A tryptophan one place from the end of the chain is the landmark of this site on the target, a DUF5615 domain-containing protein from Nocardioidaceae. It follows a strand that lies beside a helix, and a 71-residue minibinder is set against all three features. The structures and outcomes described here come from a computational model, so they are plausible predictions that no experiment has checked.

The target sequence is: MRFVLDQDVDAALVTTLVASGHEAWTVAAAGIPDAADDDVSVYAAAKDAVVVTHDIEFSARRRKNPHGRHVQLGCPEPDAVDLVGACIDELASAIEPFSDIFVYVSKDGIKTHLRWT

The starting binder is: MKIKITFTLEVEDGKIKRIVLRASYGGPTIEVEALPDDISKEELPEELKKMLKSFRALVRFFIRRKEEREA

Modelled complex:
């Protein structure tokens, strides 16, 4: 599965995702480090990639205007590698059935939100 | 170990408004929620299969991790 990491996500997560057999890169590596939130979502959709971000406001906009696959990390930025590393394969398996899904991941669990049509 | 699993179906004016699969097991929670705008009887079975597949993957993972740490 392909993942694009927003500016606020620890870049070390790239290594963790690749080690699990996925593709991952940062918005900086994509050449769009300063892209607006909607532009990141459009970029990710064009690459068949999941957006990964800590940003609450970005994630709130995504829920109101559902588009593609989005993961919000509900943890401090330094904790992202350990949090995602613990559940990479299961997270990917949960996302795979859907082209349009929102996932919230924290130490307190995982919540997914789907819109049908 | 006590695992509470709930299935919630909210219906309004003959339309499905919300479907939730939730698991709780002493702390962490797993939740799969759908907010369908409009769903036909023909589409419902396949969409539920996708939701259950996603839900099963997350629940199985959390149960496995808890057993490995506490076994």
């Amino acid at each position: 599965m392909r993942f694009v990491l927003d500016q606020d996500v620890d870049a070390a997560l790239v290594t963790t995702l690749v080690a699990s057999g996925h593709e991952a890169w940062t918005v900086a590596a994509a050449g769009i480090p300063d892209a607006a939130d909607d532009d990141v979502s459009v970029y990710a959709a064009a690459k068949d990639a999941v957006v990964v971000t800590h940003d609450i406001e970005f994630s709130a906009r995504r829920r109101k205007n559902p588009h593609g696959r989005h993961v919000q990390l509900g943890c401090p930025e330094p904790d992202a590698v350990d949090l995602v590393g613990a559940c990479i394969d299961e997270l990917a398996s949960a996302i795979e059935p859907f082209s349009d899904i929102f996932v919230y991941v924290s130490k307190d669990g995982i919540k997914t939100h789907l819109r049908w049509t | 170990m006590k695992i509470k699993i709930t299935f919630t179906l909210e219906v309004e004016d003959g339309k499905i408004k919300r479907i939730v699969l939730r698991a709780s097991y002493g702390g962490p929670t797993i939740e799969v929620e759908a907010l369908p705008d409009d769903i036909s009887k023909e589409e419902l079975p396949e969409e539920l299969k996708k939701m259950l597949k996603s839900f099963r993957a997350l629940v199985r993972f959390f149960i496995r991790r808890k057993e490995e740490r506490e076994a």

The binder's third strand pairs with the target's backbone from Asp108 to Leu114. The binder's helix lies along the target from Ala86 to Phe98, and several binder side chains gather around the tryptophan, Trp116. Every change below is in the binder, and each mutant is compared with the working design, the best one so far.

T29L/I30W ranks lower than the starting design. In the pairing strand, Thr29 makes backbone hydrogen bonds to the target's Asp108 and Ile110, while Ile30 rests against Ile110. The mutant cannot be placed reliably on the target. A tryptophan may be too bulky here, but either change could be responsible.

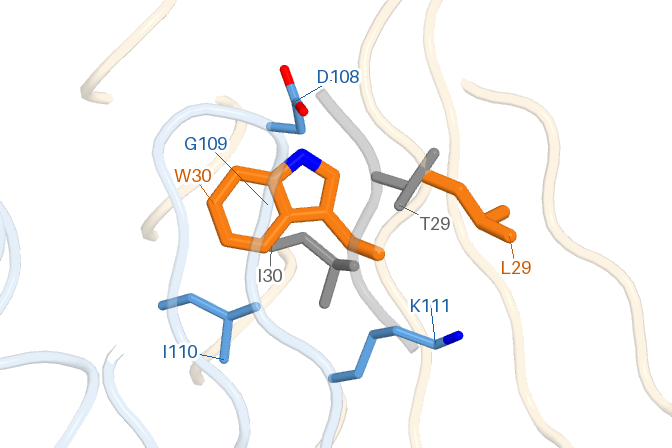
T29L/I30W near target Asp108, Gly109, Ile110 and Lys111, with old side chains in gray, new ones in orange and target residues in blue. Throughout, dashed lines are the polar contacts of just the one model drawn; the text goes by what most predictions agree on, which may be fewer bonds.

T29S/A57G comes out behind in the prediction, with no dependable binding position. Serine lacks the branching that suits threonine to a strand, and glycine removes the methyl group that Ala57 sets against the target's Ser93. Both changes could loosen the binder's structure.

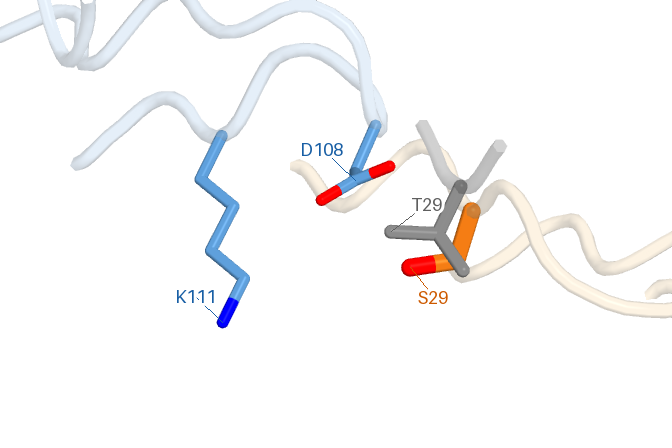
T29S beside target Asp108 and Lys111.

L58R/R64Q is a poorer predicted binder, and its placement is uncertain. On the binder's helix, Leu58 fits against the target's Ala94 and Ile110, and Arg64 forms a salt bridge with Glu90. The mutant puts a charge into a hydrophobic contact while removing one that has a partner.

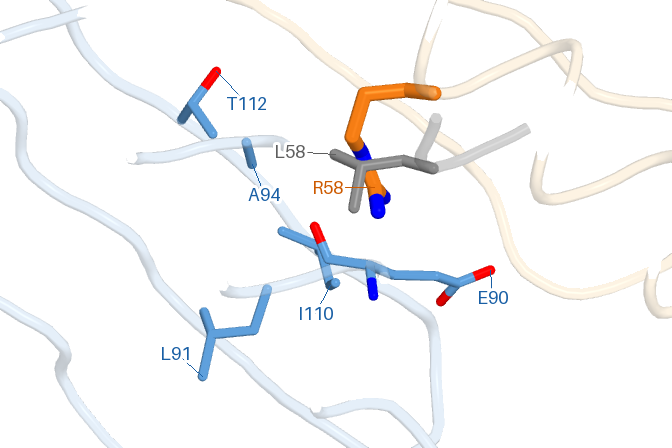
L58R among target Glu90, Leu91, Ala94 and Ile110.

With E47S/L58F, the design ranks lower and has no clear docking arrangement. Serine probably cannot reach the target's Trp116 as the helix residue Glu47 does, and phenylalanine, although hydrophobic, may crowd the space that Leu58 fills.

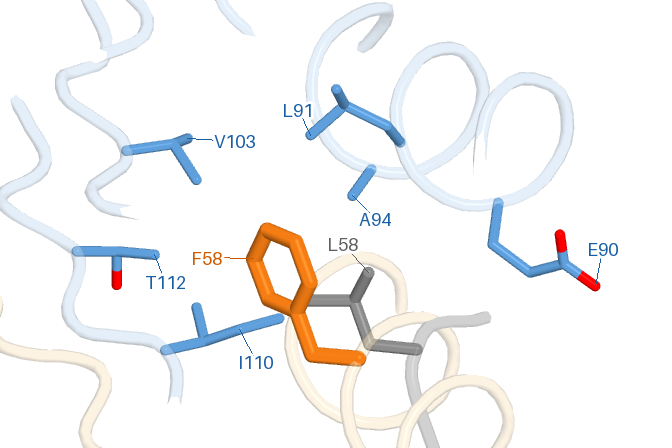
L58F among target Leu91, Ala94, Val103 and Ile110.

D38E/L58R also comes out behind, again without a trustworthy predicted complex. Asp38 sits in a binder loop with no lasting target contact, and glutamate keeps its charge. Suspicion therefore falls on the arginine, which would be costly to bury against the target's Ala94 and Ile110.

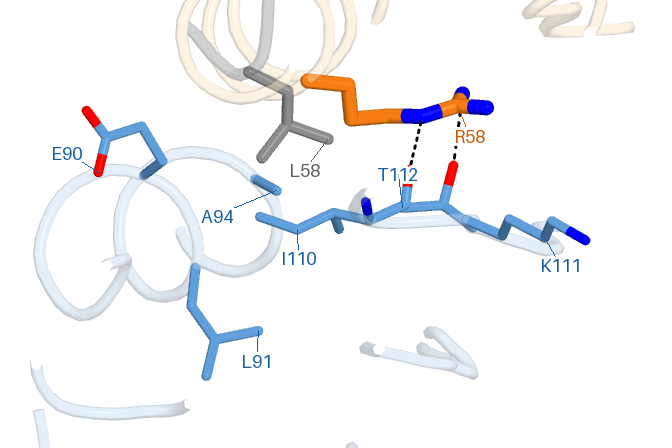
L58R with target Ala94, Ile110, Lys111 and Thr112.

G27H/R64K ranks about level with the working design and is not kept. Gly27, in a loop, only grazes the target's Asp108, and histidine finds no steady partner. Lys64 preserves the salt bridge to the target's Glu90, suggesting that either positive side chain can serve.

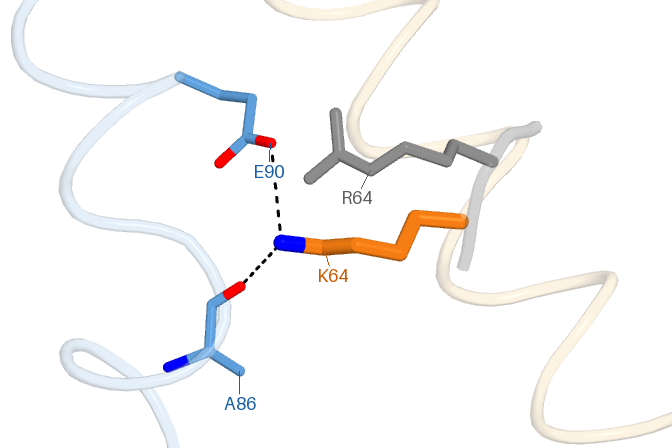
R64K beside target Ala86 and Glu90.

I19M/L58I gives a poorer predicted binder. Ile19, on the second strand, touches the target's Trp116, but the mutant's position is too uncertain to show new contacts. Isoleucine branches closer to the backbone than leucine and may fit this helix less well. Every replacement of Leu58 has lost ground, though always alongside another change.

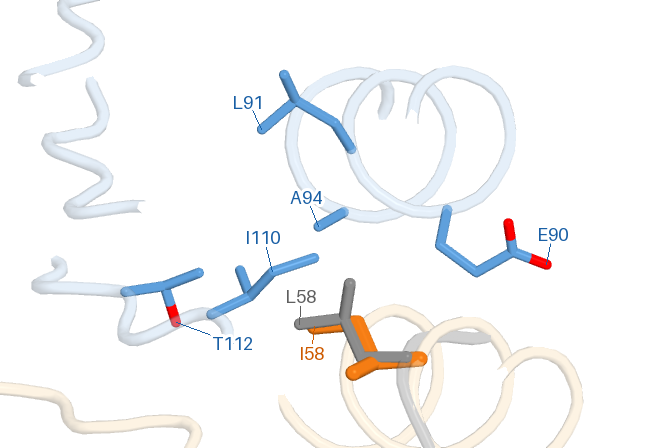
L58I among target Leu91, Ala94 and Ile110.

F61Y ranks far higher and becomes the working design. Tyrosine keeps this helix position's packing against the target's Ala86, Cys87 and Glu90 and also reaches Ile110. Nearby, the binder's Arg65 gains a hydrogen bond to the backbone of the target's Lys107. The gain traces to one added hydroxyl group, which plausibly helps the side chain span the target's helix and strand.

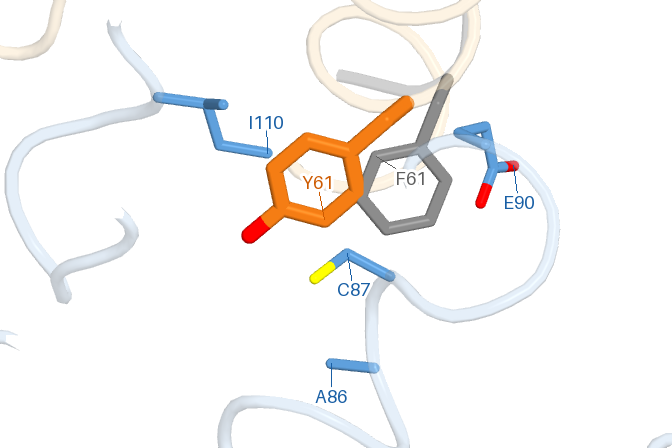
F61Y with target Ala86, Cys87, Glu90 and Ile110.

P36A/K53H comes out ahead in the prediction, and both changes are kept. At the end of the pairing strand, alanine touches the target's Trp116 as proline does. In the helix, His53 gives up the lysine's salt bridge to the target's Glu96, hydrogen-bonds to both the side chain and backbone of Ser93, and stays against Pro97. Those bonds may be worth more than an exposed charge pair, although the alanine could contribute too.

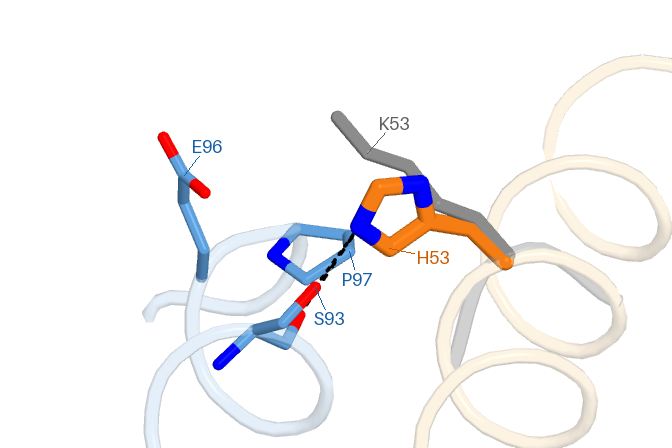
K53H near target Ser93, Glu96 and Pro97.

E31K/E33N is a far poorer predicted binder, with no convincing placement. The two glutamates pair through their backbones with the target's strand; Glu31 also lies against its Lys111, and Glu33 hydrogen-bonds to its His113. Lys31 would put like charges side by side, and Asn33 may be too short to reach the histidine.

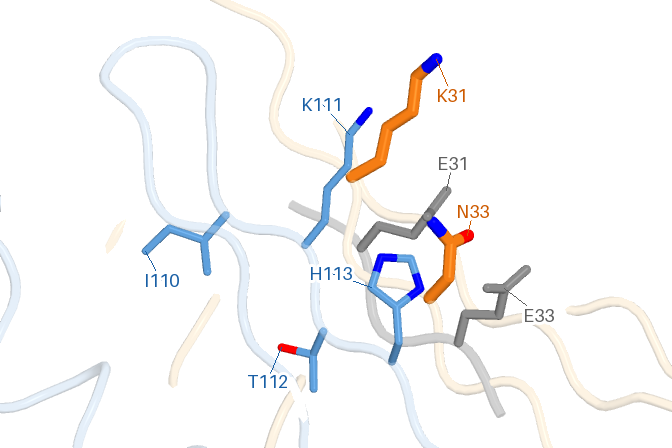
E31K/E33N laid onto the earlier design's pose, with target Ile110, Lys111, Thr112 and His113.

I19L/Y61H ranks lower. Leu19 makes fuller contact with the target's Trp116, which Ile19 by now only brushes. His61 gains a hydrogen bond to the backbone of the target's Ala86 but no longer reaches Ile110, and the binder's Arg64 and Arg65 lose their bonds to the target's backbone. The smaller ring seems unable to span the site as tyrosine does.

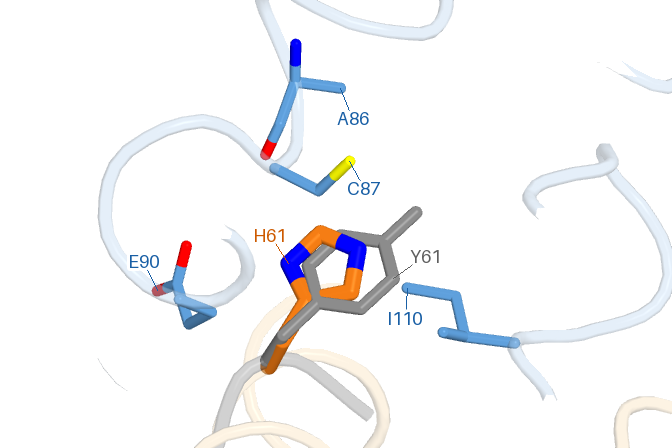
Y61H with target Ala86, Cys87, Glu90 and Ile110.

The prediction puts L35F/R64S behind the working design. Phe35 retains the strand's backbone bonds to the target's Leu114 and Trp116. Ser64, however, loses both the Glu90 salt bridge and the hydrogen bond to Ala86, and the binder's Ala57 comes away from Ser93. Losing the long, positive side chain is the likelier cause.

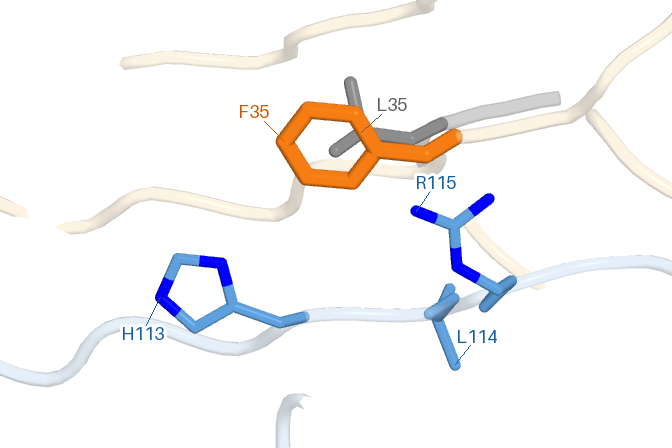
L35F beside target His113, Leu114 and Arg115.

E33N/S54A is a poorer predicted binder. Asn33 still pairs with the target's strand but drops the hydrogen bond to His113. In the helix, Ala54 still touches the target's Ala94 but has no hydroxyl to bond with its backbone. Each change removes a polar link, and their costs cannot be separated.

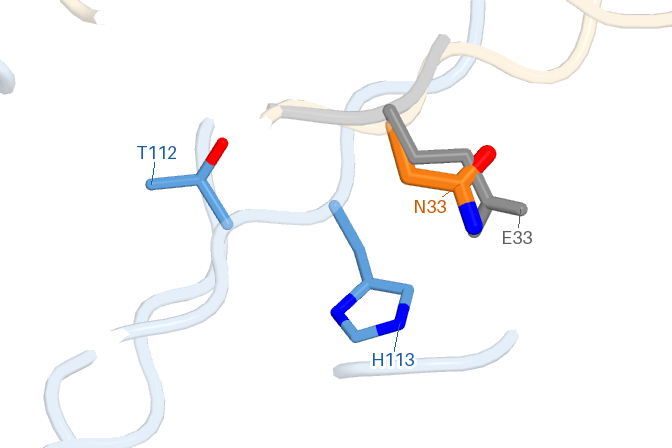
E33N beside target Thr112 and His113.

I30V leaves the ranking essentially unchanged and is not adopted. The shorter side chain almost loses touch with the target's Ile110, while the binder's Asp37 gains a backbone bond with Trp116. Either these effects offset each other or this packing matters little.

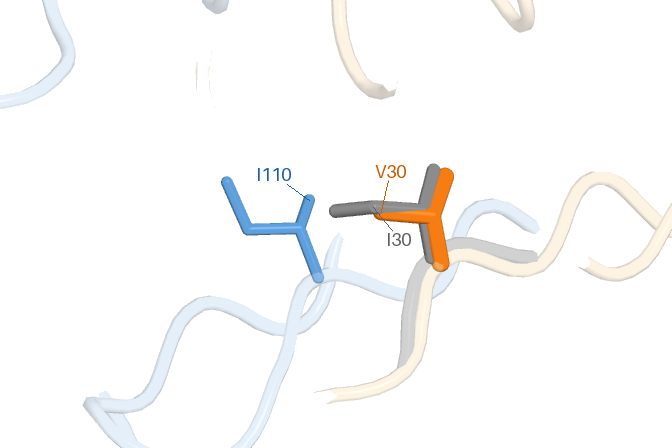
I30V next to target Ile110.

E33F ranks lower. The ring leans on the target's His113 in place of the glutamate's hydrogen bond, the backbone pairing with Leu114 disappears, and the binder's Ile30 leaves Ile110. Hydrophobic contact appears to be a poor substitute for a polar partner here.

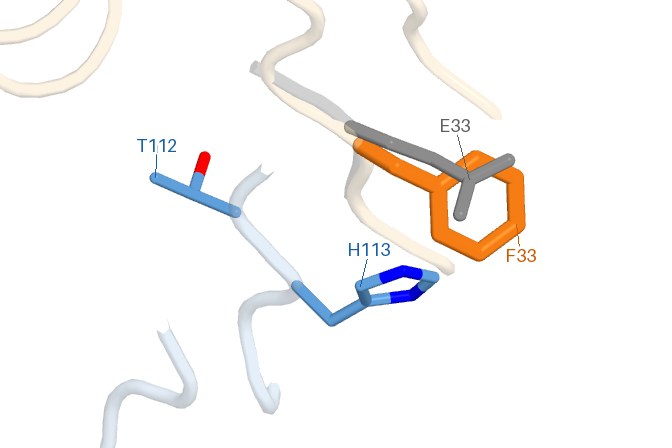
E33F beside target Thr112 and His113.

K50Q/M51F comes out far behind in the prediction and cannot be positioned with confidence. On the helix, Lys50 lies across the target's Pro97 and Phe98, and Met51 meets Trp116. A rigid ring may crowd the tryptophan, and glutamine may cover the loop less well than lysine's long chain.

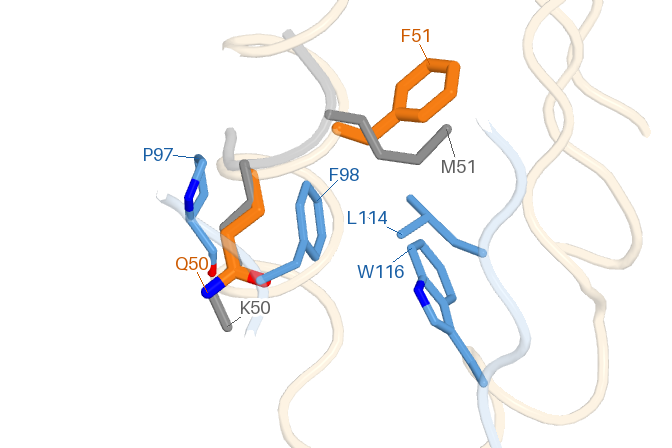
K50Q/M51F laid onto the earlier design's pose, with target Pro97, Phe98, Leu114 and Trp116.

P28M/L35I is a better predicted binder and becomes the working design. Met28 only skims the target's Asp108 and Gly109, Ile35 keeps the same backbone bonds, and Ile30 loses its contact with Ile110. The contacts do not explain the gain. Removing a proline and adding a beta-branched residue may simply favor the strand conformation.

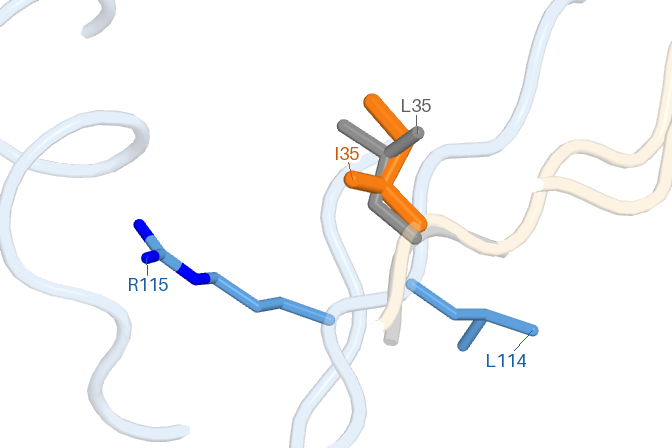
L35I beside target Leu114 and Arg115.

T29V/E47I ranks higher and is carried forward. Val29 keeps the backbone pairing and adds contact with the target's Lys111; unlike the leucine and serine tried earlier, it shares threonine's shape. Ile47 offers the target's Trp116 a hydrophobic neighbor in place of a charged one. The binder's Glu43 now hydrogen-bonds to that tryptophan and Glu46 packs against it, while Ile19, Ala34 and Ile39 lose touch with it. Ile35 also gains contact with the target's Arg115. Either change, or both, may account for the improvement.

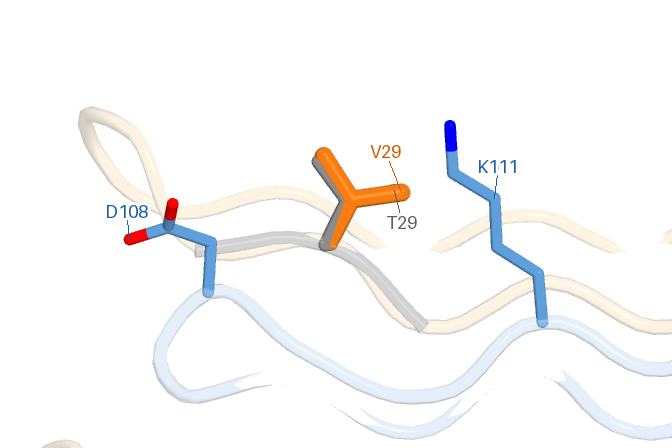
T29V beside target Asp108 and Lys111.

The best design overall carries P28M/T29V/L35I/P36A/E47I/K53H/F61Y. It ranks far higher than the start, and its interface is predicted with confidence.

Its sequence is: MKIKITFTLEVEDGKIKRIVLRASYGGMVIEVEAIADDISKEELPEILKKMLHSFRALVRYFIRRKEEREA

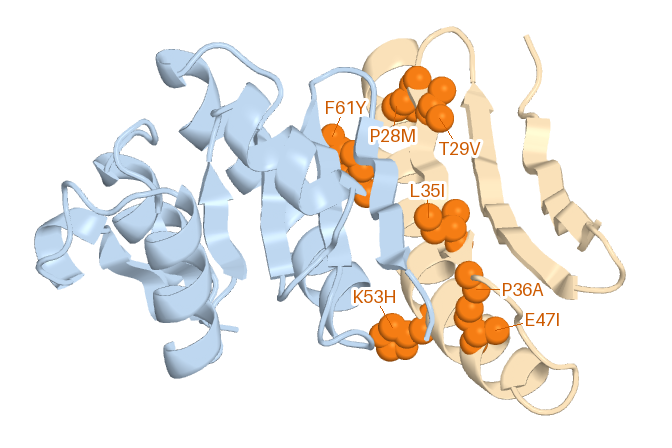
The whole final complex, with the target in pale blue, the binder in pale orange and side chains that differ from the start as orange spheres.

Against this target, the predictions favor a binder strand that pairs with the target's backbone from Asp108 to Trp116. Beta-branched residues suit binder positions 29 and 35, and glutamates suit 31 and 33, facing the target's Lys111 and His113. In the final model, Glu33 also forms a salt bridge with the target's Arg63.

On the binder's helix, the clearest preference is tyrosine at 61, reaching from the target's helix to Ile110. With less certainty, since these changes come in pairs, the predictions favor leucine at 58, a positive side chain at 64 for Glu90, hydrogen bonds from His53 and Ser54 to Ser93 and Ala94, and a hydrophobic residue at 47 against Trp116, with Lys50 and Met51 retained. They disfavor charge or a different shape at 58, a short neutral residue at 64, an aromatic ring at 33, and, most strongly, the paired changes E31K/E33N and K50Q/M51F.